User: The target is a DUF4286 domain-containing protein from Candidatus Melainabacteria: MLVYEVNLEVKEEAKFAFAGWLPGHIDQMLKFEGFKAAQWFFRNHEEEEREPDGTQLWTIQYIVESKDNLETYLKRHAPKMREEALTKFGDKFKASRRVLHLLSVAGADFGD

The starting binder is a nanobody, numbered sequentially along its chain: EVQLVESGGGLVQAGGSLRLSCVASGIDISNLIMAWYRQPPGNERDWVATILGSESGYADSVKGRFTVSRDNAKNTLYLQMNSLEPEDTATYYCWDFRYRIWGQGTLVTVSS

Advisor: All structures and binding outcomes here are computed predictions, not laboratory measurements.

User: Does binding go up or down with the binder mutation Gly57His?

Advisor: Predicted binding goes down sharply from the starting design, our baseline. Gly57, in CDR2, only grazes the target's Phe16, and with histidine the binder has no reliable placement. There may be no room for a side chain, or the loop may need glycine's flexibility.

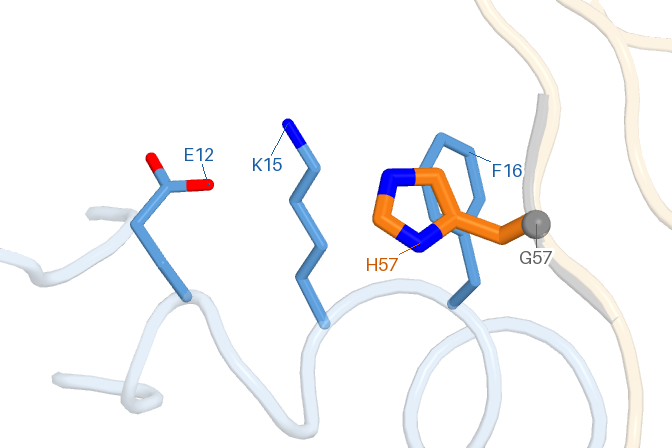
Gly57His overlaid on the baseline pose near target Glu12, Lys15 and Phe16, with the old residue in gray, the new in orange and the target's in blue. Here and below, any dashes link polar atoms that lie close in one sampled model; the text counts only contacts that most of the models share.

User: Is Glu55Ile an improvement or a regression?

Advisor: A large predicted regression. Glu55, in CDR2, forms a salt bridge with target Lys15 and rests against target Phe16. Isoleucine cannot pair with the lysine's charge, which may be why no convincing complex emerges.

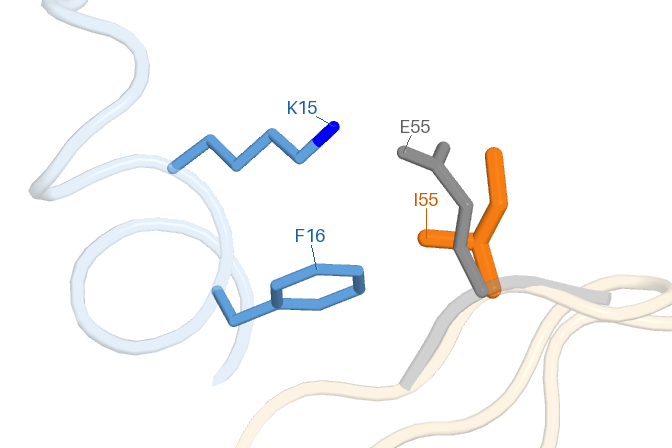
Glu55Ile overlaid on the baseline pose, with target Lys15 and Phe16.

User: Is Phe97Arg good or bad news for binding?

Advisor: Very bad news, by the prediction. Phe97, in CDR3, lays its ring against the target's Ala19 and Trp40, whereas the arginine variant has no dependable binding mode. A flexible, charged side chain probably suits this nonpolar patch poorly.

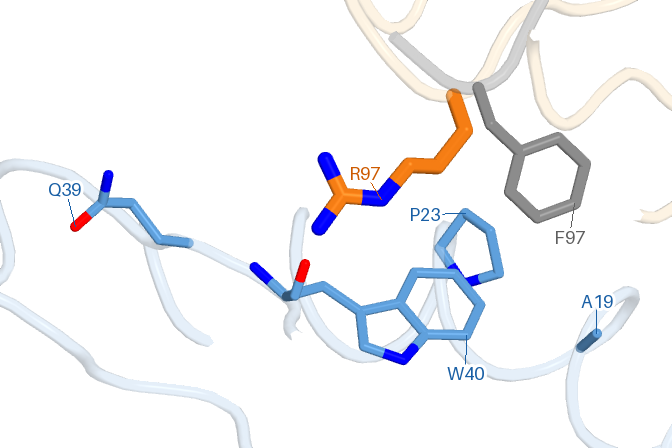
Phe97Arg with target Ala19, Pro23, Gln39 and Trp40.

User: Describe how Gly57Ile binds compared with the baseline.

Advisor: It is expected to bind far more weakly. Glycine's faint contact with target Phe16 gives way to an uncertain arrangement of the whole complex. Isoleucine could in principle pack against a phenyl ring, but its branched bulk apparently does not fit here.

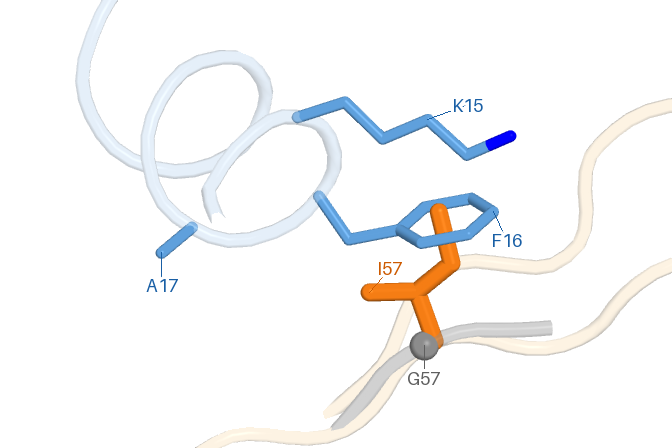
Gly57Ile superimposed on the baseline pose, with target Lys15, Phe16 and Ala17.

User: Should Arg100Gly count as a gain-of-binding variant?

Advisor: No, it loses much of its predicted binding. Arg100, in CDR3, makes a salt bridge with target Asp27 and a hydrogen bond to the backbone of target Pro23. Glycine has no side chain to reach them and may loosen the loop too, and the variant cannot be placed with confidence.

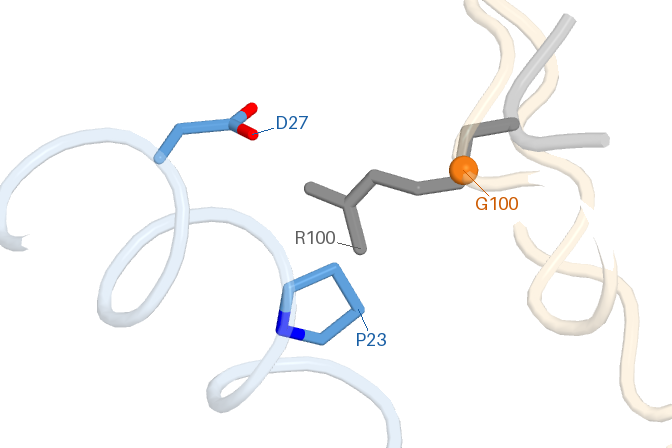
Arg100Gly with target Pro23 and Asp27.

User: Which way does binding go after Gly57Val?

Advisor: Steeply down, in the prediction. Where glycine skims target Phe16, even the modest valine leaves the complex unresolved. Histidine, isoleucine and valine all fare alike, suggesting that this position needs glycine's small size or backbone freedom.

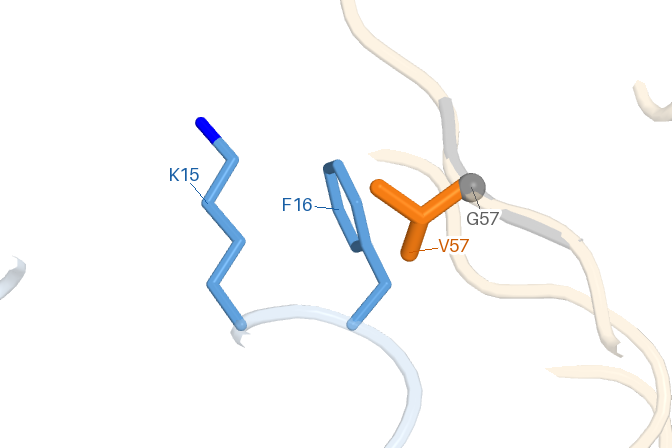
Gly57Val overlaid on the baseline pose, with target Lys15 and Phe16.

User: Does Thr50Ala improve on the baseline or fall behind it?

Advisor: It falls behind in predicted binding. Thr50, in CDR2, sits against target Phe16, and so does the alanine, so the contacts alone do not explain the drop. The smaller side chain may cover the ring less fully.

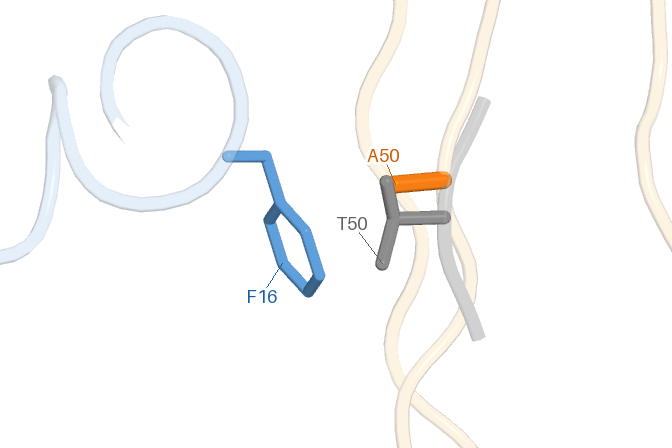
Thr50Ala with target Phe16.

User: What is the news for Phe97Val?

Advisor: Bad, with a large predicted loss. The baseline's ring reaches target Ala19 and Trp40, but valine yields no trustworthy complex. Together with the arginine result, this suggests that being nonpolar is not enough and that the site wants an aromatic ring's reach and flat face.

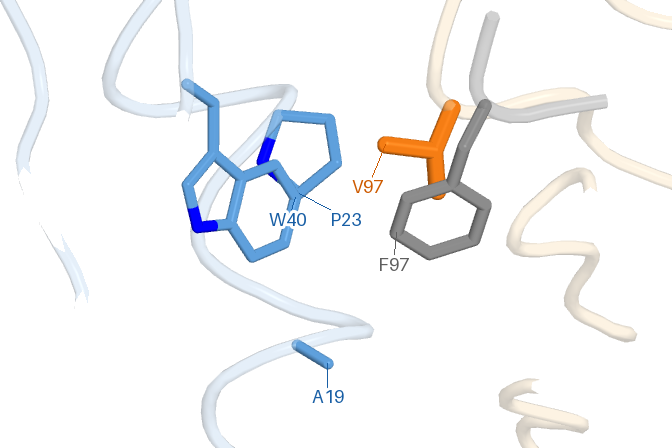
Phe97Val with target Ala19, Pro23 and Trp40.

User: How does Ile33Met bind relative to the baseline?

Advisor: It is predicted to bind far more tightly, and it becomes the new baseline. Ile33, in CDR1, has no consistent contact with the target, while methionine reaches target Ala19 and Trp40, the patch that binder Phe97 also occupies. Its longer, unbranched side chain plausibly fills out the nonpolar packing there. The gain comes even though binder Glu55 now lies near the like charge of target Glu12.

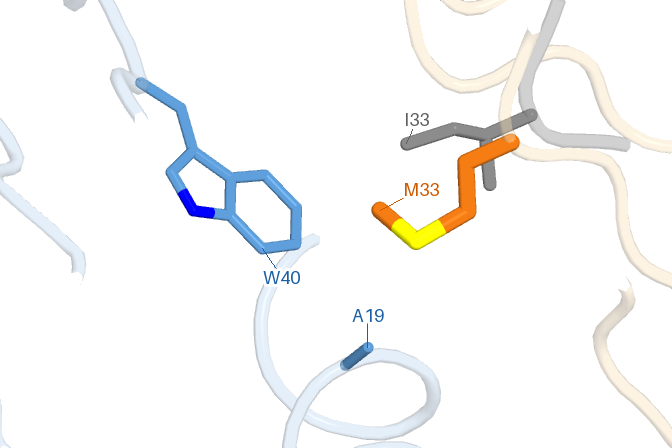
Ile33Met with target Ala19 and Trp40.

User: With Met33 carried forward, does Glu55Ala gain binding?

Advisor: No, it loses heavily in the prediction. Alanine still touches target Phe16 and removes the like-charge pairing with target Glu12, but it gives up the salt bridge to target Lys15. That bridge seems to be worth much more than any repulsion costs.

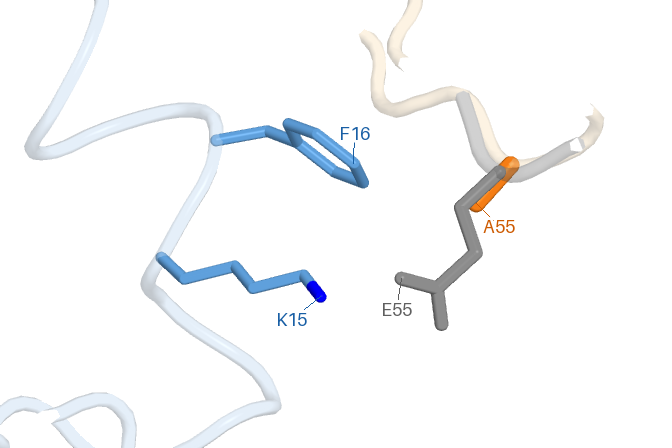
Glu55Ala with target Lys15 and Phe16.

User: Does binding rise or fall with Arg100Tyr?

Advisor: Predicted binding falls. Tyrosine keeps a hydrogen bond to the backbone of target Pro23 and adds packing against that proline, but it meets target Asp27 with a hydrogen bond in place of a salt bridge. The added packing apparently cannot make up for the missing positive charge.

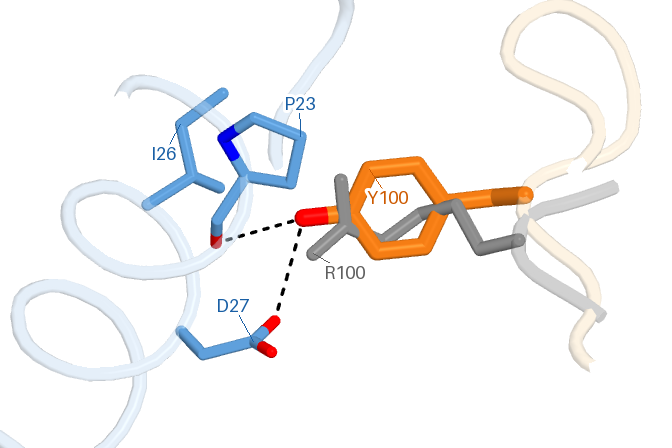
Arg100Tyr with target Pro23, Ile26 and Asp27.

User: Is Ser56Met a step forward or back?

Advisor: Neither; its computed binding is about on par, so the baseline stays. Ser56, in CDR2, only brushes target Phe16, and methionine does no more despite its greater length and nonpolar surface.

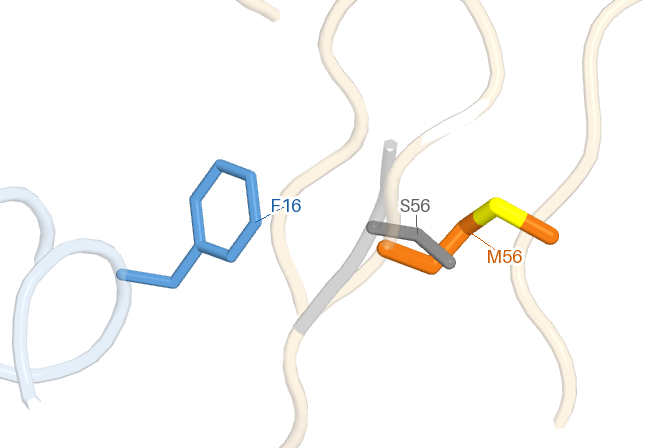
Ser56Met with target Phe16.

User: Does Glu55Phe bring good news or bad?

Advisor: Bad news, as predicted binding is far weaker. Glutamate pairs with target Lys15 and leans on target Phe16, while the phenylalanine variant finds no settled position. As with isoleucine and alanine, losing the negative charge is the likely cause.

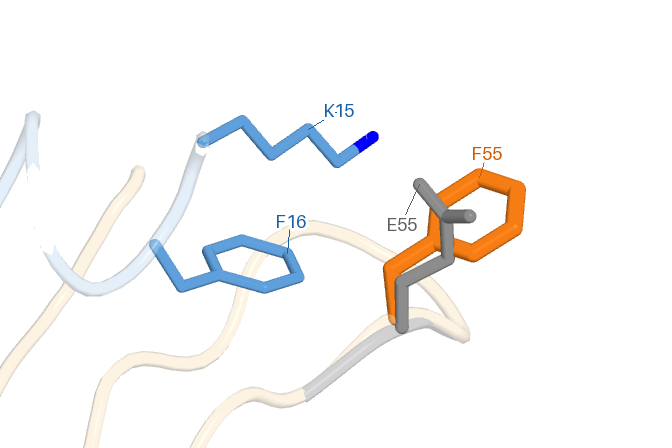
Glu55Phe superimposed on the baseline pose, with target Lys15 and Phe16.

User: Describe how Glu55Asp compares with the baseline.

Advisor: It is expected to bind about as well, and Glu55 stays. Aspartate preserves the salt bridge to target Lys15 and the packing against target Phe16, and it too lies near target Glu12. Charge appears to matter more here than side-chain length.

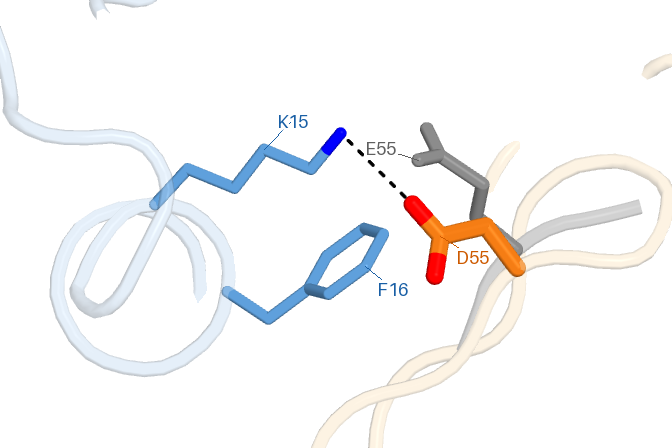
Glu55Asp with target Lys15 and Phe16.

User: Is Ser56Gln a gain-of-binding variant?

Advisor: No, its predicted effect is roughly neutral, and it is not kept. Like serine, glutamine makes only glancing contact with target Phe16, and its amide finds no steady partner on the target.

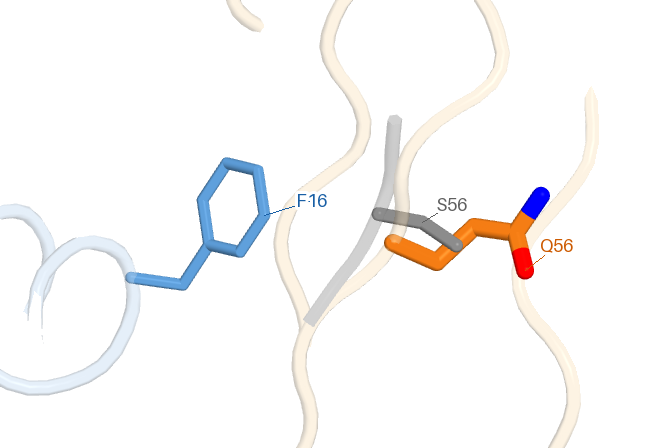
Ser56Gln with target Phe16.

User: After Ser56Asp, does binding move up or down?

Advisor: It stays about level in the prediction, so serine remains. Aspartate skims target Phe16 just as serine does and adds no salt bridge. The position seems too peripheral for its chemistry to matter much.

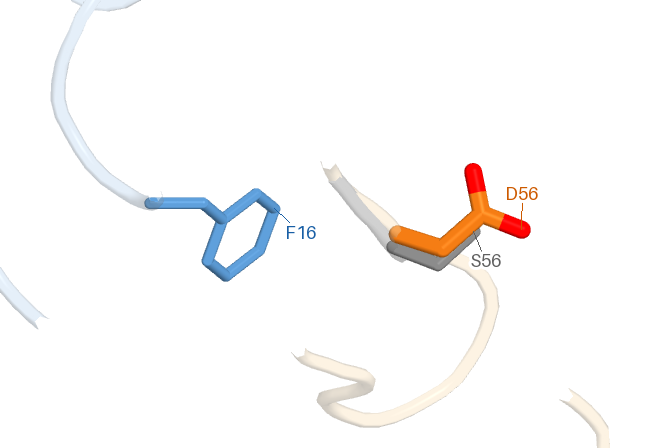
Ser56Asp with target Phe16.

User: Is Phe97Tyr an improvement or a regression?

Advisor: A predicted improvement, and it becomes the baseline. Tyrosine retains the ring's packing against target Ala19, Pro23 and Trp40 and adds a hydrogen bond to the backbone of that alanine, presumably through its hydroxyl. Elsewhere, binder Met33 stops packing against target Ala19, and binder Tyr37 against target Gly20. The new bond seems to outweigh those losses.

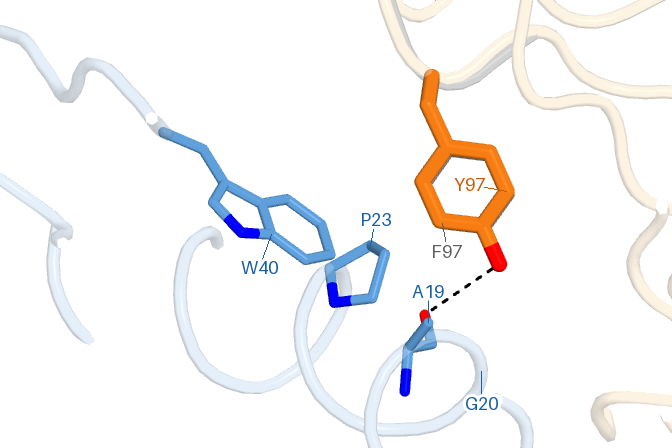
Phe97Tyr with target Ala19, Gly20, Pro23 and Trp40.

User: Which design is best overall?

Advisor: Ile33Met+Phe97Tyr, which is predicted to bind far better than the starting design and has a confidently modelled interface.

Its sequence is: EVQLVESGGGLVQAGGSLRLSCVASGIDISNLMMAWYRQPPGNERDWVATILGSESGYADSVKGRFTVSRDNAKNTLYLQMNSLEPEDTATYYCWDYRYRIWGQGTLVTVSS

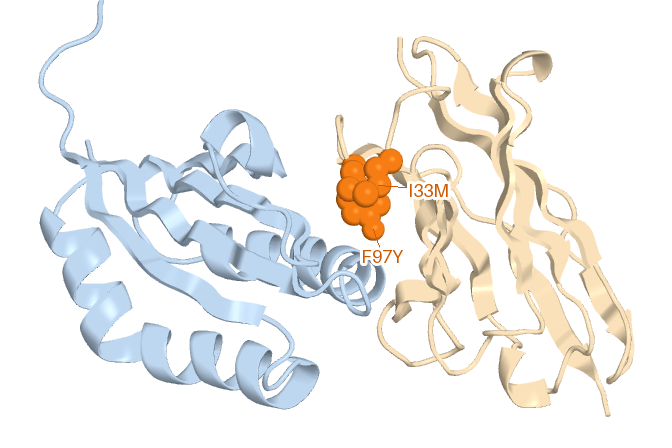
The whole final complex, with the target in pale blue, the binder in pale orange and the Ile33Met+Phe97Tyr side chains as orange spheres.

User: What does this target want from a binder?

Advisor: The predictions favor nonpolar packing along the target's helical surface from Phe16 to Pro23, flanked by complementary charges. Binder Trp47, in the framework, covers target Phe16, Ala17 and Gly20, and binder Thr50 and Leu52 also press against that phenylalanine. Binder Trp95 rests on target Pro23, and the framework's Tyr37 hydrogen-bonds to the backbone of target Gly20. Of these binder positions only 50 is varied, and threonine does better there than alanine.

At the target's Ala19 and Trp40 patch, the predictions favor an aromatic ring at binder position 97, preferably tyrosine with its backbone hydrogen bond. They also favor methionine over isoleucine at binder position 33, although its direct contacts are no longer evident once Tyr97 is present. On the flanks, they call for glutamate or aspartate at binder position 55, facing target Lys15, and arginine at binder position 100, facing target Asp27.

Binder position 56 tolerates nonpolar, polar and acidic replacements without clear benefit. The changes to avoid in the binder, by these predictions, are removing the charge at 55 or 100, replacing the ring at 97 with a small or charged side chain, and putting bulk in place of Gly57.